A binder for this site on the DUF5615 domain-containing protein from Cyanophyceae faces a mixed chemical problem: a strand offers backbone hydrogen bonds, while the neighbouring helix presents nonpolar side chains bordered by charges.

Target sequence: MLTIAAQDKRILVTHDRKTMPKEFGEFIVSRNSYGVIVIAQHLPVREAINGIIMIWEVSTAEEWLNQIMTLPL

Starting minibinder, 91 residues: MKELLRKAERLAKKLKRLAERNGVRWVEIVLSIENGIPASVAMGVQRGDLGLTLVWDFPEEPEDPEEPARKTIRNYEVFIEWFERKARERQ

This is the structural model for those sequences.
Amino acid sequence: MLTIAAQDKRILVTHDRKTMPKEFGEFIVSRNSYGVIVIAQHLPVREAINGIIMIWEVSTAEEWLNQIMTLPL
Amino acid sequence: MKELLRKAERLAKKLKRLAERNGVRWVEIVLSIENGIPASVAMGVQRGDLGLTLVWDFPEEPEDPEEPARKTIRNYEVFIEWFERKARERQ
């Protein structure tokens, strides 16, 4: 997932809270990530998508370079 | 299950049309089916210089076999509602 999102130059949105933070930390040692948002599994779909959309509307691609964030905030 | 998957396909097509009308440069939606049940849904969307790749993975053997399809439908509906709201706000 990280490799594909990086190739596409997109923020990766995933619910893999368990392993993604470690994989992300290892990934960005040698490669650029264009950002990761991790969704808590119990977050209702509506709240998750509203949060993703707000981030999408107010962010620039540069702000997300090699950044990871978890929703809910 | 068949009816839920048909609804999901219909909503995915609607979502793509709405996104394009709202200035999204590119929309890709892939629903992966394994053993007759949704295994994952992946969405790629691009607006200007910022894009998203969203991946929702479902259990291989869910307690409710229909829940992955229902969650997929809910995902599409929330995005559809957002695009519809944005279109109204531009008027």

At the start, the binder's third strand pairs with target Ile11 and Val13, and its second helix lies along the target helix running from Val45 to Glu57. All structures and outcomes are computed rather than measured, with each mutant judged by how its predicted interface scores. Each is made from, and compared with, the best design so far, called the incumbent.

What does W82Y do in the binder's second helix?

Result: Predicted binding is stronger, and this mutant becomes the incumbent. Tyrosine gives up tryptophan's contact with target Trp56 but still packs against Ile53 and Glu57. It adds a hydrogen bond to Glu57, which probably suits this boundary between nonpolar and charged surface.

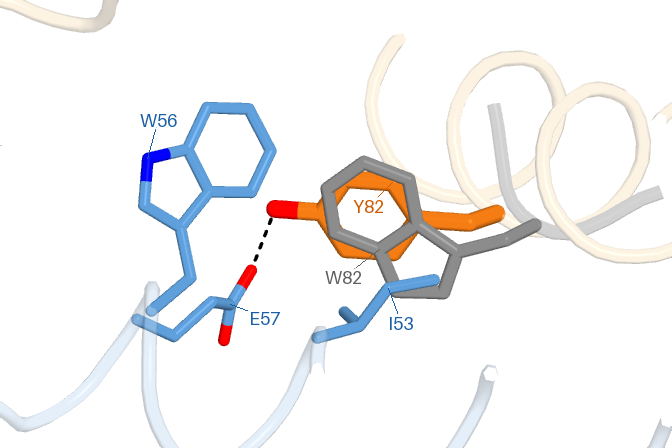
W82Y, with the old side chain gray, the new one orange, and target Ile53, Trp56 and Glu57 blue. Each close-up shows one of several predicted models, with close polar atoms joined by dashes; the description keeps to bonds found in a majority of the models.

How does T53M/V78W, spanning strand and helix, fare?

Result: It is far inferior by the score and is discarded. Binder Thr53 normally pairs with the target strand, and Val78 rests against target Arg46 and Ile49. The mutant cannot be placed reliably; either larger side chain might crowd the interface.

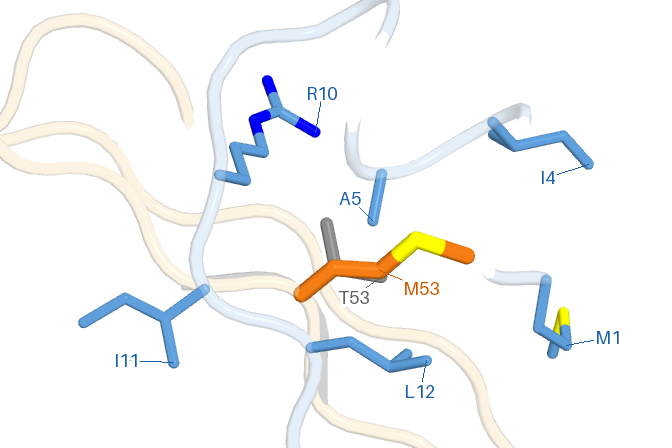
T53M beside target Met1, Arg10, Ile11 and Leu12.

What follows from V45Y/L50F/F83V, all near target Trp56?

Result: Predicted affinity decreases, so the incumbent stays. Binder Tyr45 keeps contact with that tryptophan, but Val83 loses it. In the binder's loop, Phe50 reaches target Thr60 and Trp64 yet lacks leucine's backbone hydrogen bond to Trp56. Either loss could contribute.

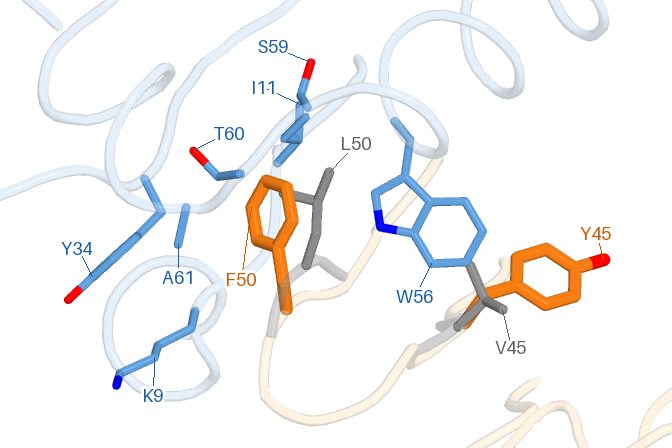
L50F and V45Y with target Ile11, Trp56, Ser59 and Ala61.

What happens with E81Y on the second helix?

Result: Computed binding goes down, and Glu81 is retained. The binder's glutamate forms a salt bridge with target Arg46, whereas tyrosine finds no lasting partner. Losing that charge pair is the likely cost.

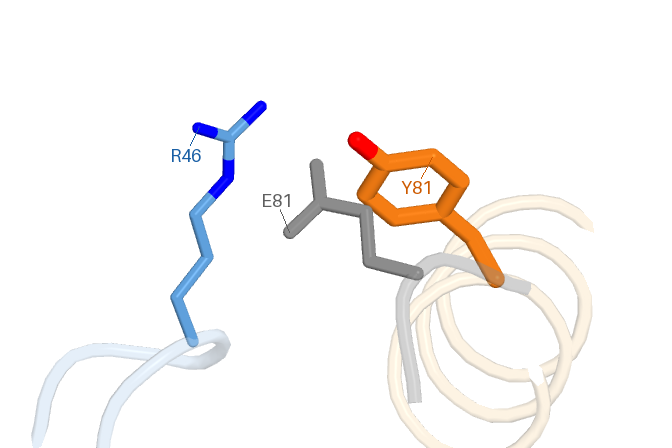
E81Y near target Arg46.

How does N75W, in the same helix, compare?

Result: Predicted affinity is essentially unchanged, and the incumbent stays. Asparagine touches target Ile49, while tryptophan covers both Ile49 and Val45. The extra nonpolar contact brings no evident benefit.

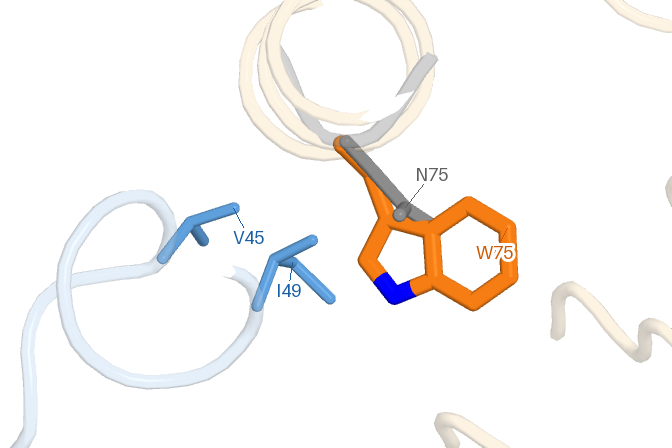
N75W alongside target Val45 and Ile49.

What is the effect of D49N/L50G/R74V?

Result: The mutant is about level by the score and is not adopted. Binder Gly50 loses leucine's broad packing, and position 49 remains peripheral. Binder Val74 packs against target Val45 and Arg46, removing a positive charge beside the latter. Relief of repulsion may offset the lost packing.

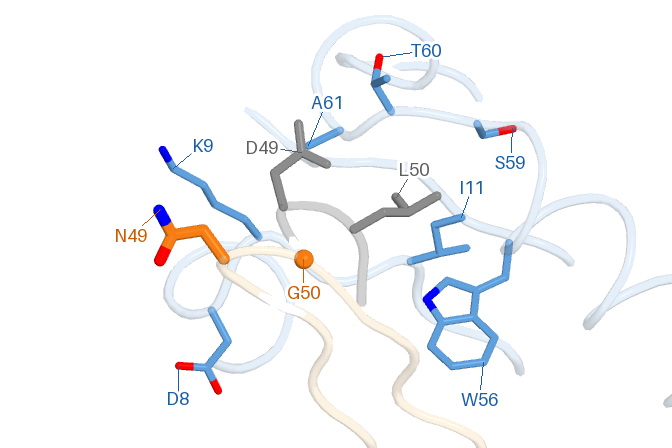
L50G and D49N with target Asp8, Lys9, Ile11 and Trp56.

How does the third strand respond to L52Y/D57Y?

Result: Predicted binding is much weaker, and neither mutation is kept. Binder Leu52 nestles among target Ile11, Ile52 and Trp56, while binder Asp57 only grazes target His15. A larger, more polar tyrosine may fit poorly at binder position 52, but no dependable complex emerges to show this.

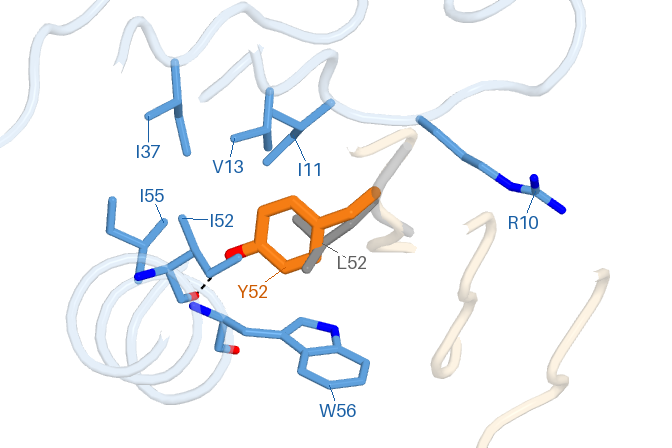
L52Y among target Ile11, Val13, Ile52 and Trp56.

Where does W56G/D57N/R74Y rank?

Result: It ranks far below the incumbent by the score, with its placement uncertain. The binder's own Trp56 ordinarily spans target His15, Ile39, Val45 and Ala48. Glycine cannot fill that space, a plausible cause, although the other mutations may contribute.

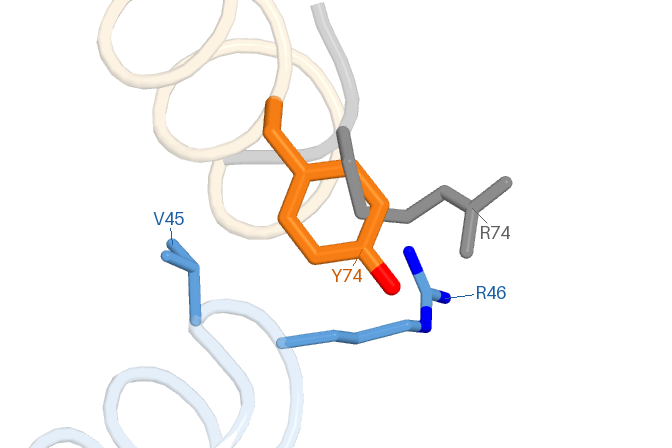
R74Y next to target Val45 and Arg46.

What comes of R47W/F83V?

Result: Predicted affinity decreases, and the pair is dropped. Binder Trp47 still touches target Trp56 but lacks arginine's hydrogen bond to its backbone, and binder Val83 loses phenylalanine's packing there. Both mutants containing F83V are inferior by the score, though neither isolates it.

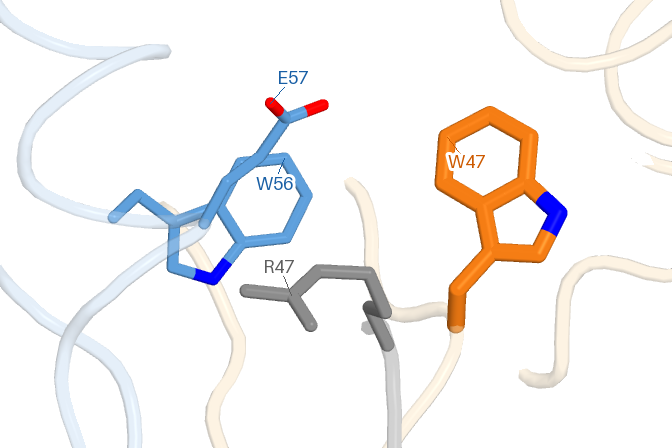
R47W beside target Trp56 and Glu57.

How does R47H/V55G/F79Y perform?

Result: Computed binding goes down sharply, leaving the incumbent in place. The original binder residues meet separate target patches: Arg47 at Trp56, Val55 at Met1 and Val13, and Phe79 at Ile49 and Ile53. Glycine may loosen the strand, or tyrosine may bury a hydroxyl, but there is no trustworthy structure to consult.

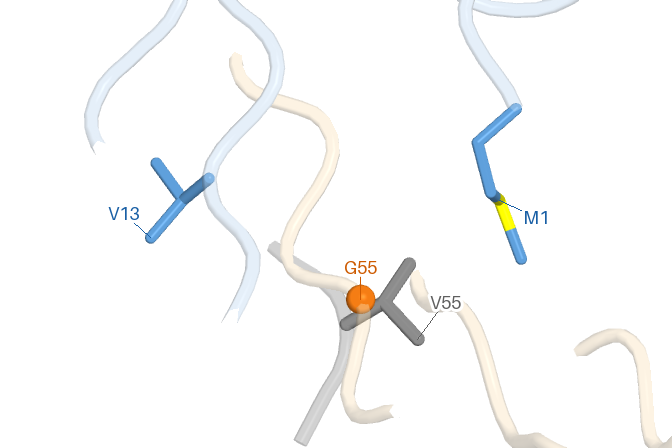
V55G with target Met1 and Val13.

What does F79R do alone?

Result: Predicted binding is far weaker, with no reliable placement on the target, so binder Phe79 stays. Its ring lies against target Ile49 and Ile53. These hydrocarbon side chains offer nothing to compensate arginine's charge, which probably explains the decline.

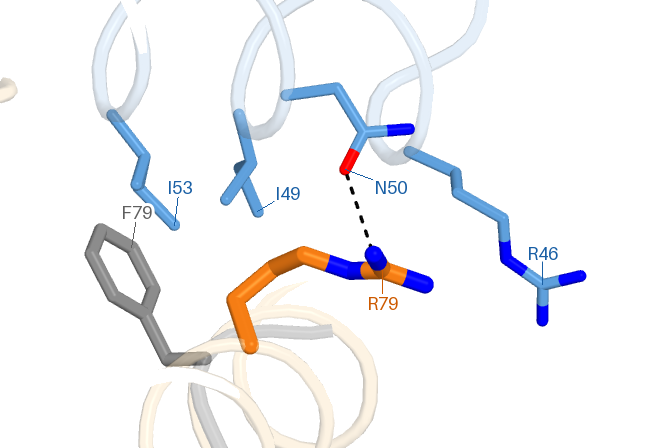
F79R near target Arg46, Ile49, Asn50 and Ile53.

What about G51R/D57Q, at opposite ends of the third strand?

Result: This mutant is inferior by the score and is set aside. Binder Arg51 keeps the backbone pairing with target Ile11 and adds a hydrogen bond to Asp8, but brings its charge close to target Arg10. Binder Gln57 makes little contact. Repulsion may matter, as may the lost salt bridge between binder Lys86 and target Glu57.

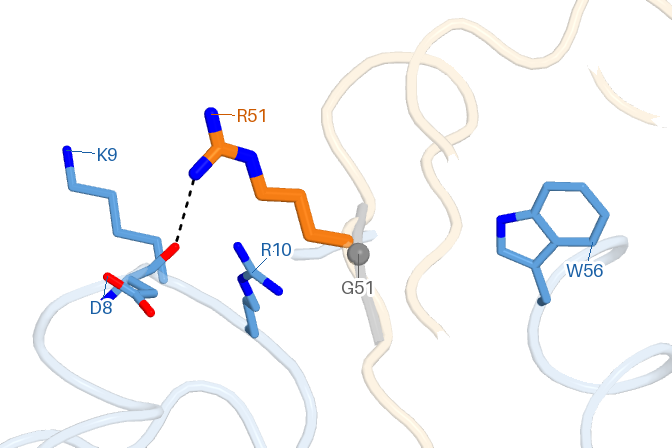
G51R with target Asp8, Lys9 and Arg10.

What does W56F/F79G/E81Q do across strand and helix?

Result: Predicted affinity decreases steeply, and the incumbent is kept. No credible complex is modelled, so the cause can only be inferred. Binder Phe56 offers a smaller ring to the patch around target Ile39, Gly79 has no side chain to cover target Ile49 and Ile53, and neutral Gln81 cannot form a salt bridge with target Arg46. All three could contribute.

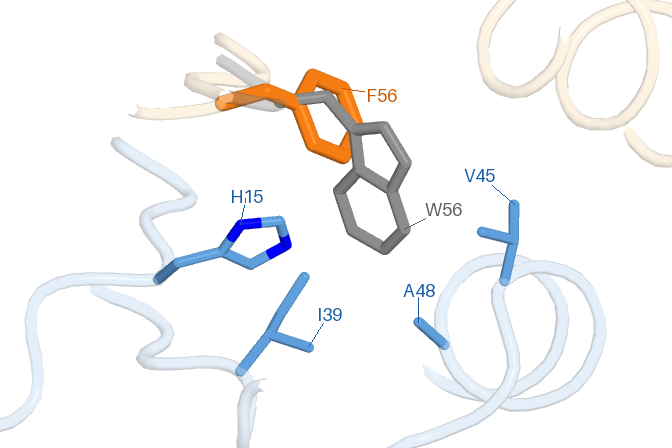
W56F with target His15, Ile39, Val45 and Ala48.

How does V45F/K71Q, in the second strand and second helix, compare?

Result: Predicted affinity increases greatly, and both mutations join W82Y in the incumbent. Their partners are unchanged: binder Phe45 meets target Trp56, and binder Gln71 meets target Val45. Binder Gln46 also gains a hydrogen bond to the backbone of target Asp8. Phenylalanine may cover the tryptophan better than valine, but neither mutation is tested alone, and the earlier mutant containing aromatic Tyr45 is inferior by the score.

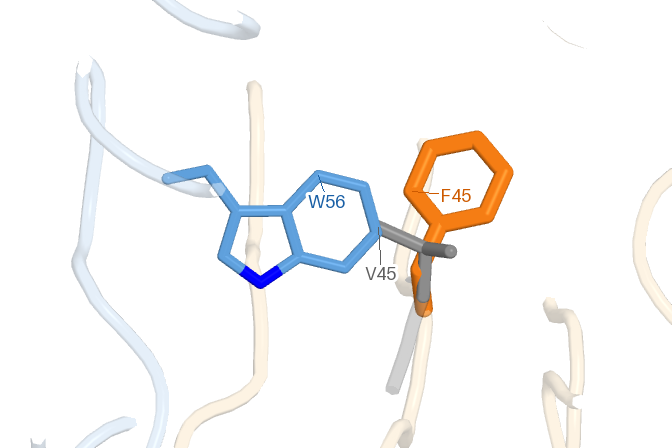
V45F beside target Trp56.

What is the effect of L52G in the third strand?

Result: Computed binding goes down a long way, so binder Leu52 remains. Leucine presses against target Ile52 and Trp56, whereas glycine only brushes target Arg10 and Ile11. Removing the side chain probably leaves a gap in the nonpolar interface and loosens the strand; neighbouring binder Gly51 also loses its backbone hydrogen bond with target Lys9.

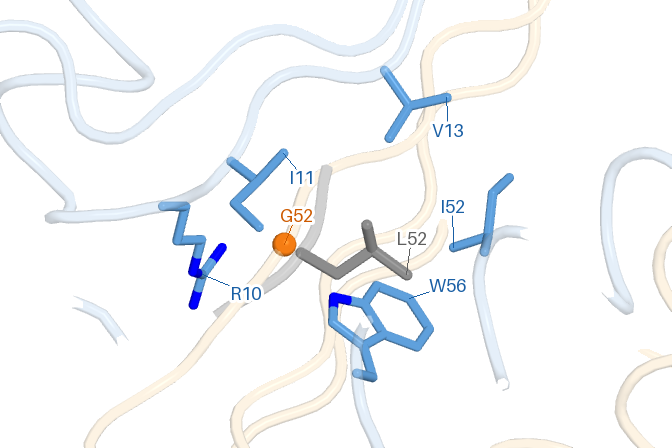
L52G with target Arg10, Ile11, Ile52 and Trp56.

How does E28F/V55I/Q71V fare?

Result: The mutant is far inferior by the score and is discarded. In the binder's first strand, Phe28 loses glutamate's salt bridge with target Arg10. Binder Ile55 keeps valine's contacts with target Met1 and Val13, while binder Val71 scarcely reaches target Val45. The missing charge pair and thinner packing are plausible causes, though their shares cannot be separated.

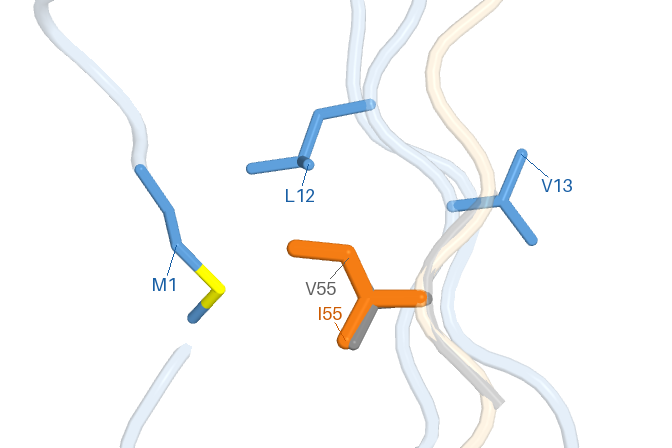
V55I near target Met1, Leu12 and Val13.

What follows from W26D/R74T/N75L?

Result: Predicted binding is stronger, and all three mutations enter the incumbent. In a binder loop, Asp26 only skims target Arg10, as tryptophan does. On the second helix, Thr74 keeps contact with target Val45 and adds Arg46, while binder Leu75 meets the same target Val45 and Ile49 as asparagine. An uncharged neighbour may suit Arg46, and leucine may better match the hydrocarbon patch, but neither is isolated, and the earlier mutants containing R74V or N75W are only level by the score.

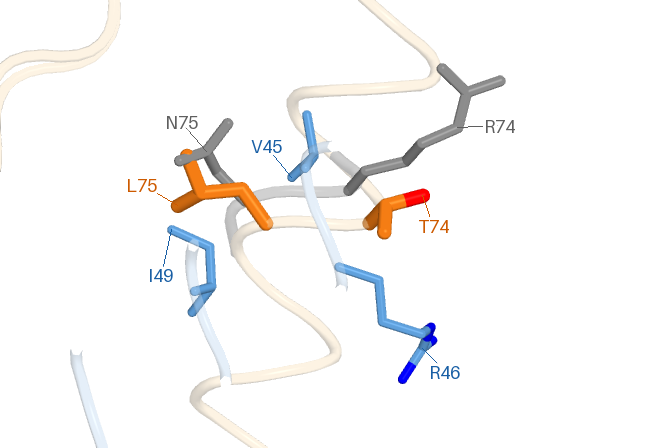
N75L and R74T with target Val45, Arg46 and Ile49.

The best design overall carries W26D/V45F/K71Q/R74T/N75L/W82Y and is far superior to the start by the score, with a confidently predicted interface.

Final sequence: MKELLRKAERLAKKLKRLAERNGVRDVEIVLSIENGIPASVAMGFQRGDLGLTLVWDFPEEPEDPEEPARQTITLYEVFIEYFERKARERQ

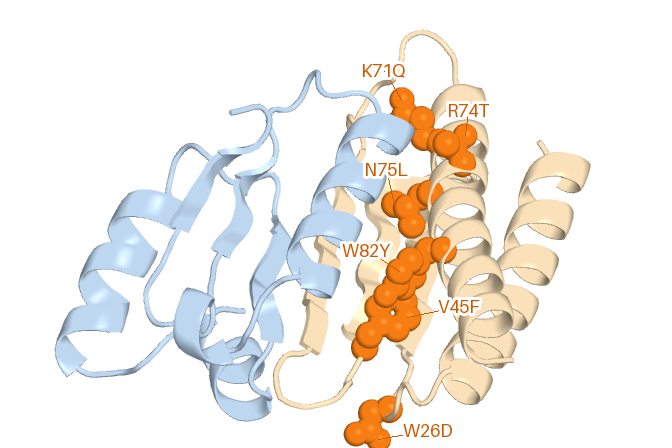
The whole final complex, with the target pale blue, the binder pale orange, and side chains that differ from the start as orange spheres.

Against this target, the predictions favor a binder strand, Gly51 to Asp57, that pairs with the target backbone, supported by close nonpolar packing. The clearest evidence is for binder Leu52 against target Ile52 and Trp56, and binder Phe79 against target Ile49 and Ile53. Combined mutations also support keeping binder Trp56 and Phe83, using Phe45 together with Gln71, and using Thr74 and Leu75 together with Asp26.

At the rim, the predictions favor matched polar partners: binder Glu81 for target Arg46, and the hydroxyl of binder Tyr82 for target Glu57. They disfavor removing the side chain at binder position 52, putting arginine at 79, or giving up the salt bridge at 81. Less certainly, they argue against larger side chains at 52, 53 and 78, and against a positive charge at 51 beside target Arg10.